Client: The target is a Dabb family protein from a Chloroflexia bacterium: MVIHTVFFRYRSTATPDQIDEVQSAIAGLVERVPGVGRFQAGGNVSPEAGSHGHGYDWGFVMTFPDLAARDAYIAHPDYSAAAALVEPVVEAAMVFDIGA

The starting design is an antibody Fv: VH: DVQLQESGPSLVKPSQTLSLTCSVTGDEVGKWNWSWIRKFPGNRLEYMGYVYVDGFTEYNPSLKSRISITRDTSKNQYYLDLNSVTTEDTATYYCANYGLSYWGQGTLVTVSA VL: DIVLTQSPATLSVTPGNSVSLSCRASQSVGSFLHWYQQKSHESPRLLIKYAKKLESGIPSRFSGSGSGTDFTLSINSVETEDFGMYFCQQSGGFPYTFGGGTKLEIK

Folding the sequences together gives this model.
């Protein structure tokens, strides 16, 4: 199993509507791309977010049965379409994939 | 053209196991995530649980250890088992994809002595 | 669990008039709120995903609005085929939950 973890830091120019569109586009990939398992997302609720959150505003987790499924997801046209919506809204992203 | 259809008994006695089958056509069970939902008398809907593409399951805590969702990718089916039923489990049972854009027709299961 | 409260429980309307149905969440679900219609003897039908996104094949008289905790489904110029039950459902927190429903009926 692969746990795909991604955090976003939004640009200061990002509007609430753009942020909503980015978040719904990412969530919708679970239904449009085969092989995407569990999805969870949200803001940083840690009390330590001010000192250890490093300015990241929102994150999500996706699970995949193996690396091949994760690679197919990244190569999928719907992933590329979502990534295009992300680019003008997000100034920085962290990607951290955990093997389990 | 994804289609889902529930099958199984319409009457189950208390303390028995309720077992339902969802047959899927138009796509592969092994590529997607699938769910079971039920609708009680009085129009209350409940998510029962899911089976994910890797075979992992996640169940509503309200059903505790009574629920089991399994799949057979060679038959293109997935299943619900609900153990130790009571009259409070009387409901219309639906299979659906994880995102709830495709639903089965629903099957009424009555739990009665 | 995140509780979704739908109001009113029943809404009587003359065809041709417009209505709004409310769904309120006990905590924020962001935009992860979805709307379903269920007519008698039918399965639920997805109308709107992510608060505002109209599903393919759903008439444009349906629209959704809201974010966070307060959401609205609007039906402009209700038609006789629109009578039935309406449910909201959230996917912002586990377990996913449904509202208690609003029955739309002819006045």
């Amino acid at each position: 199993m692969v746990i795909h973890t991604v955090f976003f830091r939004y640009r200061s120019t990002a509007t609430p509507d753009q942020i909503d569109e980015v978040q719904s586009a990412i969530a919708g990939l679970v239904e449009r791309v085969p092989g995407v398992g569990r999805f969870q997302a949200g803001g940083n609720v840690s009390p330590e977010a001010g000192s250890h959150g490093h300015g990241y505003d929102w994150g999500f987790v996706m699970t995949f049965p193996d690396l091949a499924a994760r690679d197919a997801y990244i190569a999928h046209p719907d992933y590329s379409a979502a990534a295009a919506l992300v680019e003008p809204v997000v100034e920085a992203a962290m990607v951290f994939d955990i093997g389990a | 053209d994804v289609q889902l259809q529930e099958s199984g008994p319409s009457l189950v006695k208390p303390s028995q196991t309720l077992s339902l089958t969802c047959s899927v056509t138009g796509d592969e069970v092994g590529k997607w995530n699938w769910s079971w939902i039920r609708k009680f008398p009085g129009n209350r809907l409940e998510y029962m649980g899911y089976v994910y593409v890797d075979g992992f399951t996640e169940y509503n805590p309200s059903l505790k250890s009574r629920i089991s969702i399994t799949r057979d990718t060679s038959k293109n089916q997935y299943y619900l088992d609900l153990n130790s039923v009571t009259t409070e489990d009387t409901a219309t049972y639906y299979c659906a994809n994880y995102g709830l854009s495709y639903w089965g027709q629903g099957t009424l299961v009555t739990v009665s002595a | 669990d995140i509780v979704l409260t739908q109001s009113p429980a029943t809404l009587s309307v003359t065809p041709g008039n417009s209505v709004s149905l409310s769904c309120r969440a006990s905590q924020s679900v962001g935009s992860f709120l979805h709307w379903y219609q269920q007519k008698s003897h039918e399965s639920p039908r997805l109308l709107i995903k992510y608060a505002k996104k109209l599903e393919s094949g759903i008439p444009s008289r349906f629209s959704g609005s809201g974010s966070g905790t307060d959401f609205t489904l609007s039906i402009n110029s209700v038609e006789t085929e629109d009578f039935g039950m309406y449910f909201c459902q959230q996917s912002g927190g586990f377990p996913y939950t449904f509202g208690g429903g609003t029955k739309l009926e002819i006045k």

Where does it sit?

Consultant: Structures and binding outcomes alike are in silico predictions here, not measurements. Numbering is sequential along each chain; binder residues carry VH or VL, and unlabelled residues are the target's.

VL covers the helix from D20 to E31, where VL K49 makes a salt bridge. VH W32 lies against E31 through P34, and neighboring VH residues follow the loop into the strand at G37 and R38.

Client: Start with VL Y50F + VL F94L. The tyrosine rests on S24, A27 and G28; the old phenylalanine has no lasting contact. Is this variant predicted to bind less well than the start?

Consultant: No, better, and both mutations carry forward. VL F50 covers the same helix patch, suggesting the hydroxyl is dispensable, while VL L94 grazes Q40. Elsewhere, VH F56 meets M1 and VL S67 hydrogen-bonds to D20. Neither mutation can take sole credit.

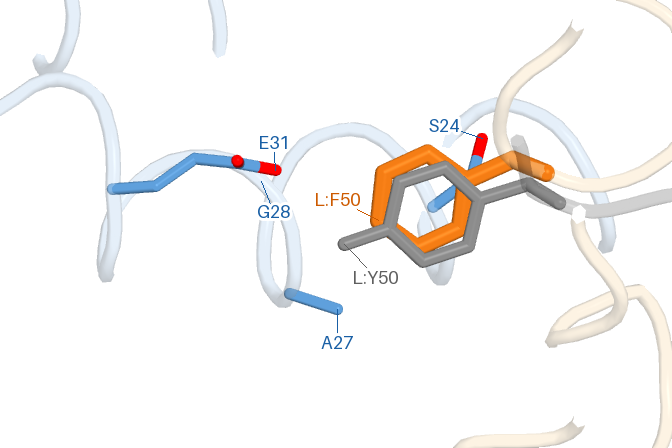
VL Y50F beside target S24, A27, G28 and E31, with the old side chain gray, the new orange and target residues blue. In every panel, a dashed line is a polar contact in that particular model; the description keeps to bonds found in a majority of the models.

Client: In VH N33Q + VH G99Y, the asparagine touches G37 and hydrogen-bonds to the V36 and G37 backbone; the glycine skims E31. Does the model say this helps, hurts or is neutral?

Consultant: It hurts greatly. VH Q33 keeps the backbone bonds, and VH Y99 presses against A27, V30 and E31, bonding to the A27 backbone. However, VH V53 leaves P65 and VH F56 leaves M1, so the added bulk may displace VH.

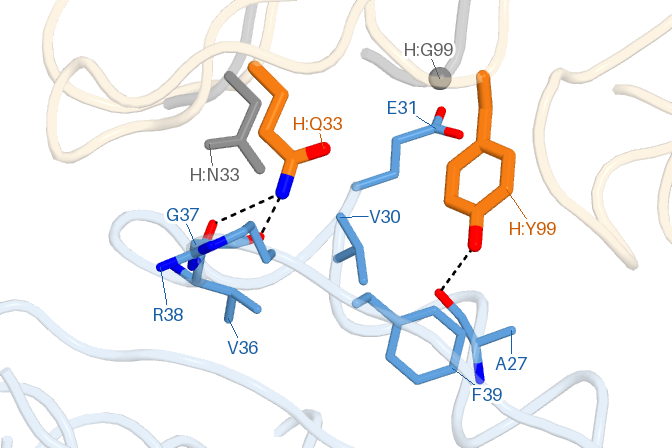
VH N33Q + VH G99Y among target A27, V30, E31, V36 and G37.

Client: VL F50Y + VL L94P changes the ring on S24, A27 and G28 and the leucine grazing Q40. Tag the prediction against the best design so far: better, worse or tie?

Consultant: Tie, so neither is kept. VL Y50 holds the patch and adds a hydrogen bond to E31, and VL P94 still grazes Q40. VL S31 and VL S67 lose D20, perhaps offsetting the new bond.

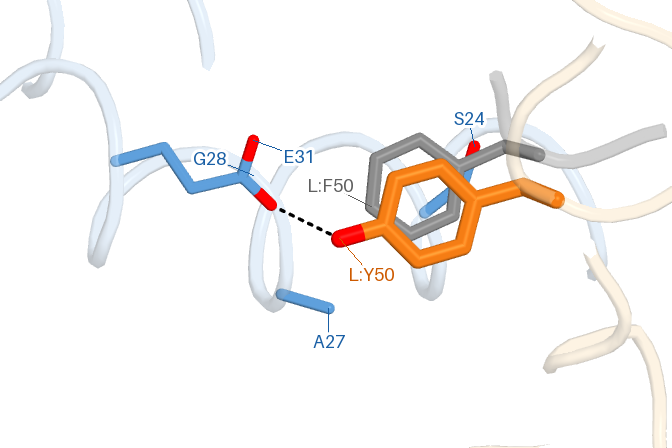
VL F50Y beside target S24, A27, G28 and E31.

Client: Take VH E58D + VH L100F + VL G30Y. The glutamate forms a salt bridge with R38; the other two have no stable contact. True or false: predicted binding changes very little.

Consultant: False; it improves, and all three are kept. VL Y30 lies against G42 and W58 and hydrogen-bonds to the G43 backbone, while VL F32 also reaches W58. Neither VH D58 nor VH F100 holds a contact. The tyrosine's wider footprint is the likeliest cause, though no variant isolates it.

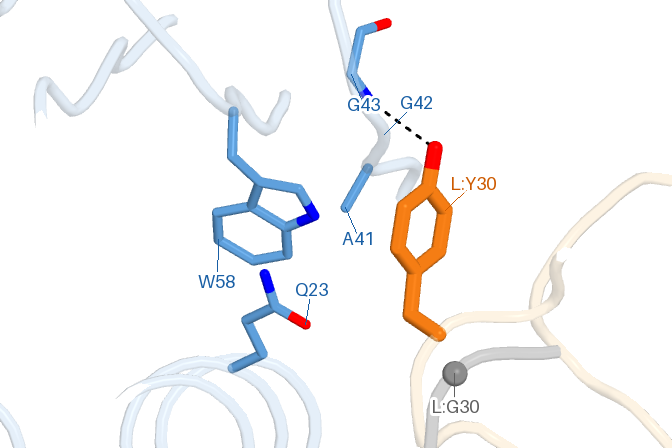
VL G30Y near target Q23, A41, G42, G43 and W58.

Client: VH G99D + VL L94H replaces the glycine skimming E31 and the leucine, now resting on Q40. Is it expected to bind less well than the best design so far?

Consultant: Yes, far less well. VH D99 puts a negative charge against E31, and repulsion probably contributes. VL H94 only brushes Q40, and VL K53 loses its hydrogen bond to S24.

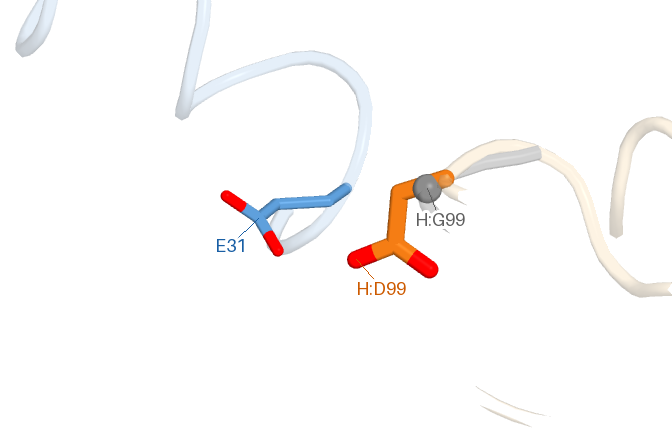
VH G99D next to target E31.

Client: In VL F32N + VL F50Y, the first ring touches Q23, A27, F39 and W58, and the second S24, A27 and G28. Rate the predicted effect: helps, hurts or neutral?

Consultant: Hurts, by a lot. VL N32 makes no lasting contact, and VL Y30 loses G42, G43 and W58. New polar contacts, including VL Y50 to E31 and VH D54 to R38, don't compensate. Since VL F50Y features in the earlier tie, losing the VL F32 ring is the likelier cause.

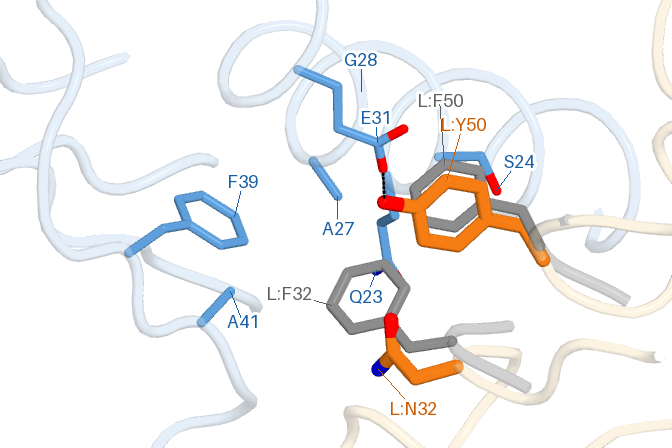
VL F32N + VL F50Y near target Q23, S24, A27, G28, E31 and F39.

Client: VH Y52Q + VL F32M replaces the tyrosine lying on G37 and R38 and that same ring on Q23, A27, F39 and W58. Is the prediction better, worse or a tie?

Consultant: Much worse. VH Q52 keeps both neighbors and hydrogen-bonds to the R38 backbone, but VL M32 reaches only A27. Flexible chains may be poor substitutes for flat rings on these surfaces.

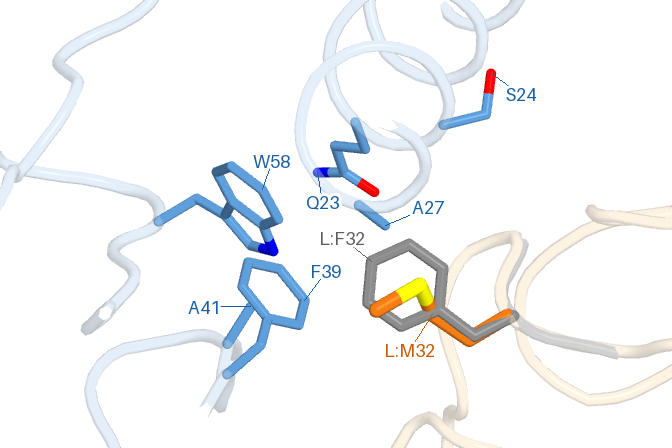
VL F32M among target Q23, A27, F39 and W58.

Client: In VL K53H + VL Y96V, the lysine salt-bridges E21 and hydrogen-bonds to S24; the tyrosine just brushes F39. True or false: modelled binding hardly moves.

Consultant: False; it improves, making this the best design so far. VL H53 hydrogen-bonds to E21, and VL V96 has no stable contact. VL K52 switches its salt bridge from D17 to E21, VH D58 pairs with R38, and VH D54 bonds to T63. This rearranged polar network may explain the gain, but the mutations' shares are unknown.

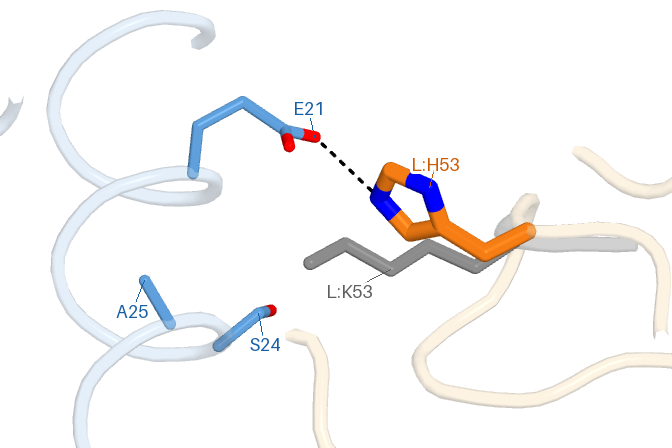
VL K53H beside target E21, S24 and A25.

Client: VH Y52A + VL H53W changes the ring on G37 and R38 and the histidine bonded to E21. Is it predicted to bind less well?

Consultant: Yes, less well. VH A52 touches only G37, and VL W53 merely skims E21 and S24. The salt bridges from VH D58 and VL K52 disappear, so both lost packing and lost charge pairing may matter.

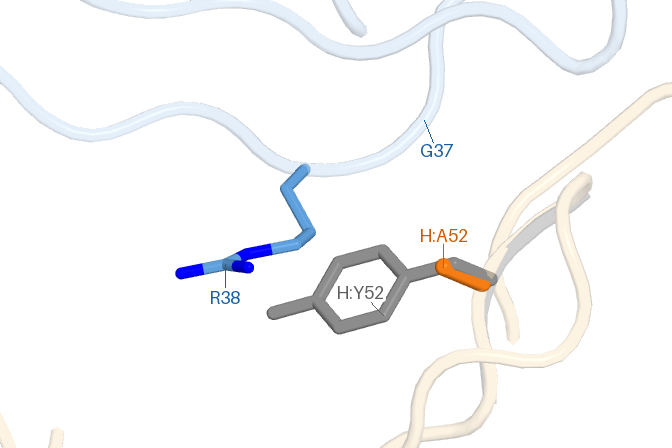
VH Y52A beside target G37 and R38.

Client: VH N33L + VH G99K replaces the asparagine bonded to the V36 and G37 backbone and the glycine near E31. Helpful, harmful or neutral in the model?

Consultant: Very harmful. The model finds no reliable placement for this variant, so contacts can't explain it. Leucine's side chain cannot hydrogen-bond, and lysine may be too large despite complementing E31's charge, but that is conjecture.

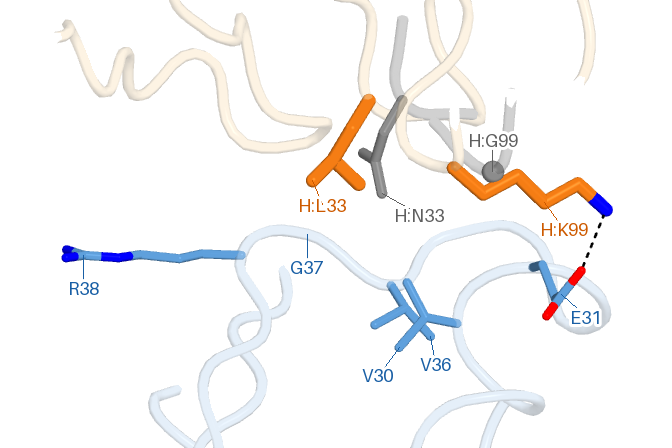
VH N33L + VH G99K with target V30, E31, V36, G37 and R38.

Client: In VL Y30W + VL S31Q, the tyrosine touches G42 and W58 and bonds to the G43 backbone; the serine touches D20 and bonds to S24. Which predicted tag fits: better, worse or tie?

Consultant: Worse. VL W30 covers G42, G43 and W58 without the backbone bond. VL Q31 keeps D20 but not the S24 bond, and VL S67 releases D20. The added bulk apparently doesn't repay the lost hydrogen bonds.

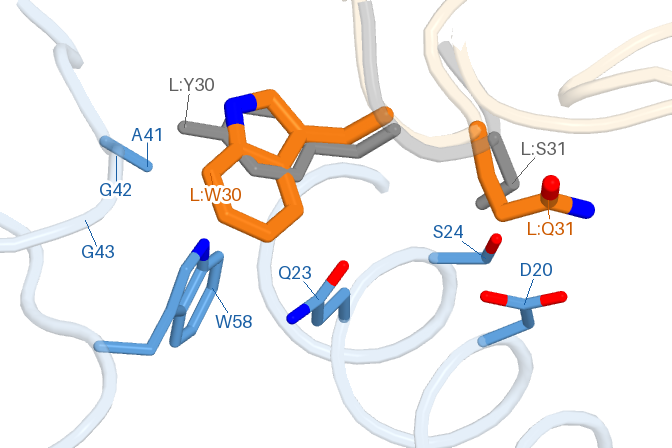
VL Y30W + VL S31Q near target D20, S24, G42, G43 and W58.

Client: VH Y52N + VL S31Q alters the ring on G37 and R38 and the serine at D20 and S24. True or false: computed binding stays about level.

Consultant: False; it deteriorates sharply. VH N52 scarcely reaches G37 and R38. VL Q31 bonds to Q23 and the D20 backbone, but VL K52 and VL H53 lose E21, and VL S67 loses D20. Weakened contacts on both chains probably add up.

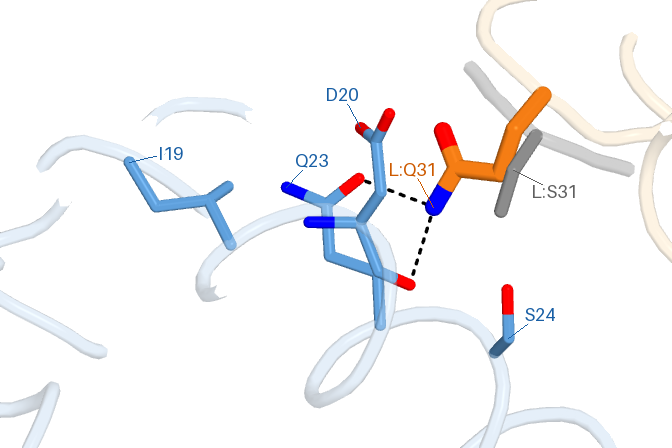
VL S31Q beside target I19, D20, Q23 and S24.

Client: VH Y52H + VL G92F changes that tyrosine on G37 and R38 and a glycine grazing A41. Should we expect weaker binding than in the best design so far?

Consultant: Yes, the prediction is much weaker. VH H52 retains both neighbors and VL F92 reaches G42, while VH D54 leaves P65. These contacts don't explain so large a drop.

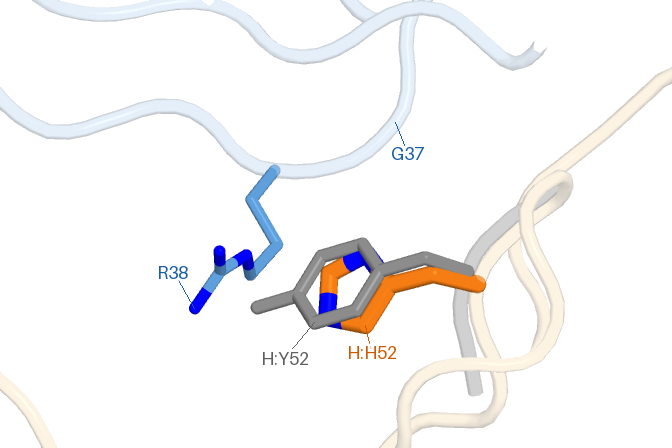
VH Y52H beside target G37 and R38.

Client: In VH K31I + VH N33G, the lysine bonds backbone to backbone with G35, and the asparagine bonds to the V36 and G37 backbone. Rate the prediction: helps, hurts or neutral?

Consultant: Hurts. VH I31 keeps the G35 bond, which needs no particular side chain, and adds contact with P34. VH G33 loses its hold, and VH D58 loses R38. Removing the asparagine's amide is the more plausible cause.

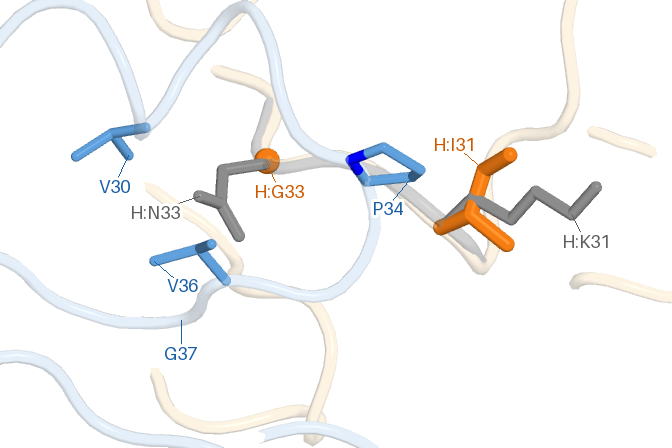
VH K31I + VH N33G near target V30, P34, V36 and G37.

Client: VH Y52W + VL F32S replaces the tyrosine on G37 and R38 and the phenylalanine, now on Q23 and A27. Better, worse or tie, as modelled?

Consultant: Far worse. VH W52 still covers its patch, but VL S32 has no lasting contact. VH N33 loses its G37 bond and VL Y30 leaves G42. Serine probably leaves a gap, and tryptophan may disturb its neighbors.

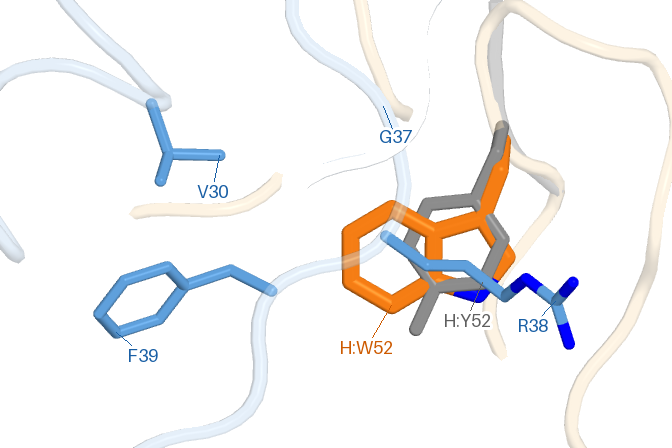
VH Y52W among target V30, G37, R38 and F39.

Client: VL F32M + VL F50V removes the ring on Q23 and A27 and the ring on S24, A27 and G28. True or false: this makes little difference to predicted binding.

Consultant: False; it falls steeply. VL M32 touches only A27, VL V50 just brushes S24, and VL Y30 loses G42 and G43. Small target residues leave this helix face shallow, which likely suits broad rings.

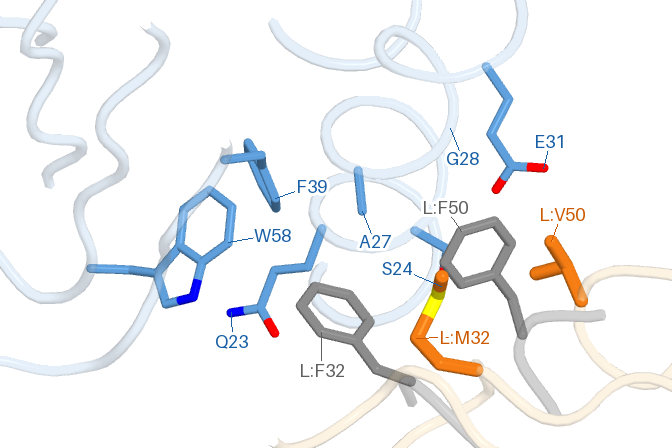
VL F32M + VL F50V facing target Q23, S24, A27 and G28.

Client: VL F32T + VL H53N changes the ring on Q23 and A27 and the histidine bonded to E21. Does the model have it binding less well?

Consultant: Yes, far less well. Neither new residue keeps a stable contact, VL S31 leaves D20, and VL K52 loses E21. Both replacements seem too short to hold the helix.

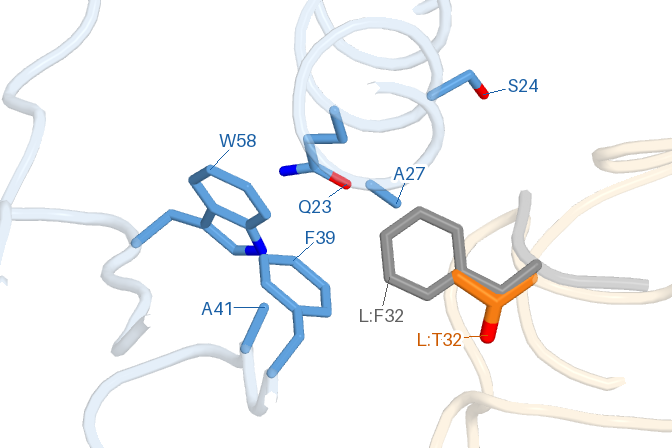
VL F32T among target Q23, S24, A27, F39 and W58.

Client: Which design comes out best overall?

Consultant: The one carrying VH E58D + VH L100F + VL G30Y + VL Y50F + VL K53H + VL F94L + VL Y96V. It is predicted to bind far better than the start, with a confidently modelled interface.

Its sequence is: VH: DVQLQESGPSLVKPSQTLSLTCSVTGDEVGKWNWSWIRKFPGNRLEYMGYVYVDGFTDYNPSLKSRISITRDTSKNQYYLDLNSVTTEDTATYYCANYGFSYWGQGTLVTVSA VL: DIVLTQSPATLSVTPGNSVSLSCRASQSVYSFLHWYQQKSHESPRLLIKFAKHLESGIPSRFSGSGSGTDFTLSINSVETEDFGMYFCQQSGGLPVTFGGGTKLEIK

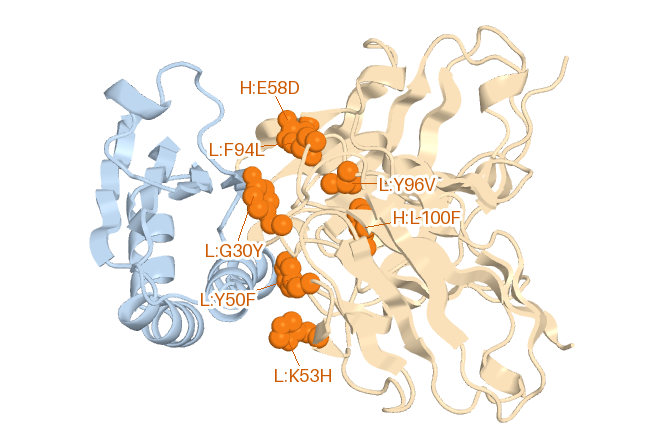
The final complex, with the target pale blue, the binder pale orange and side chains that differ from the start as orange spheres.

Client: What does this target want from a binder?

Consultant: The mutations come in groups, so preferences at single positions are inferences. The predictions favor aromatic rings over shallow surfaces: VL F32 on Q23 and A27, phenylalanine or perhaps tyrosine at VL 50 over S24, A27 and G28, and VH Y52 on G37 and R38. VL Y30 extends the interface to G42 and W58 while bonding to G43. VH W32 covers E31 through P34, though no variant tests it.

They also favor compact polar residues, with VH N33 on the V36 and G37 backbone, VL S31 at D20 and S24, and VL H53 at E21. Complementary charges surround these: VL K49 with E31, VL K52 with E21, and VH D58 with R38.

They disfavor bulk or charge in place of VH G99, smaller nonaromatic residues at VL 32, and even other rings at VH 52. A new contact is seldom predicted to pay off when it comes at the cost of those aromatic anchors.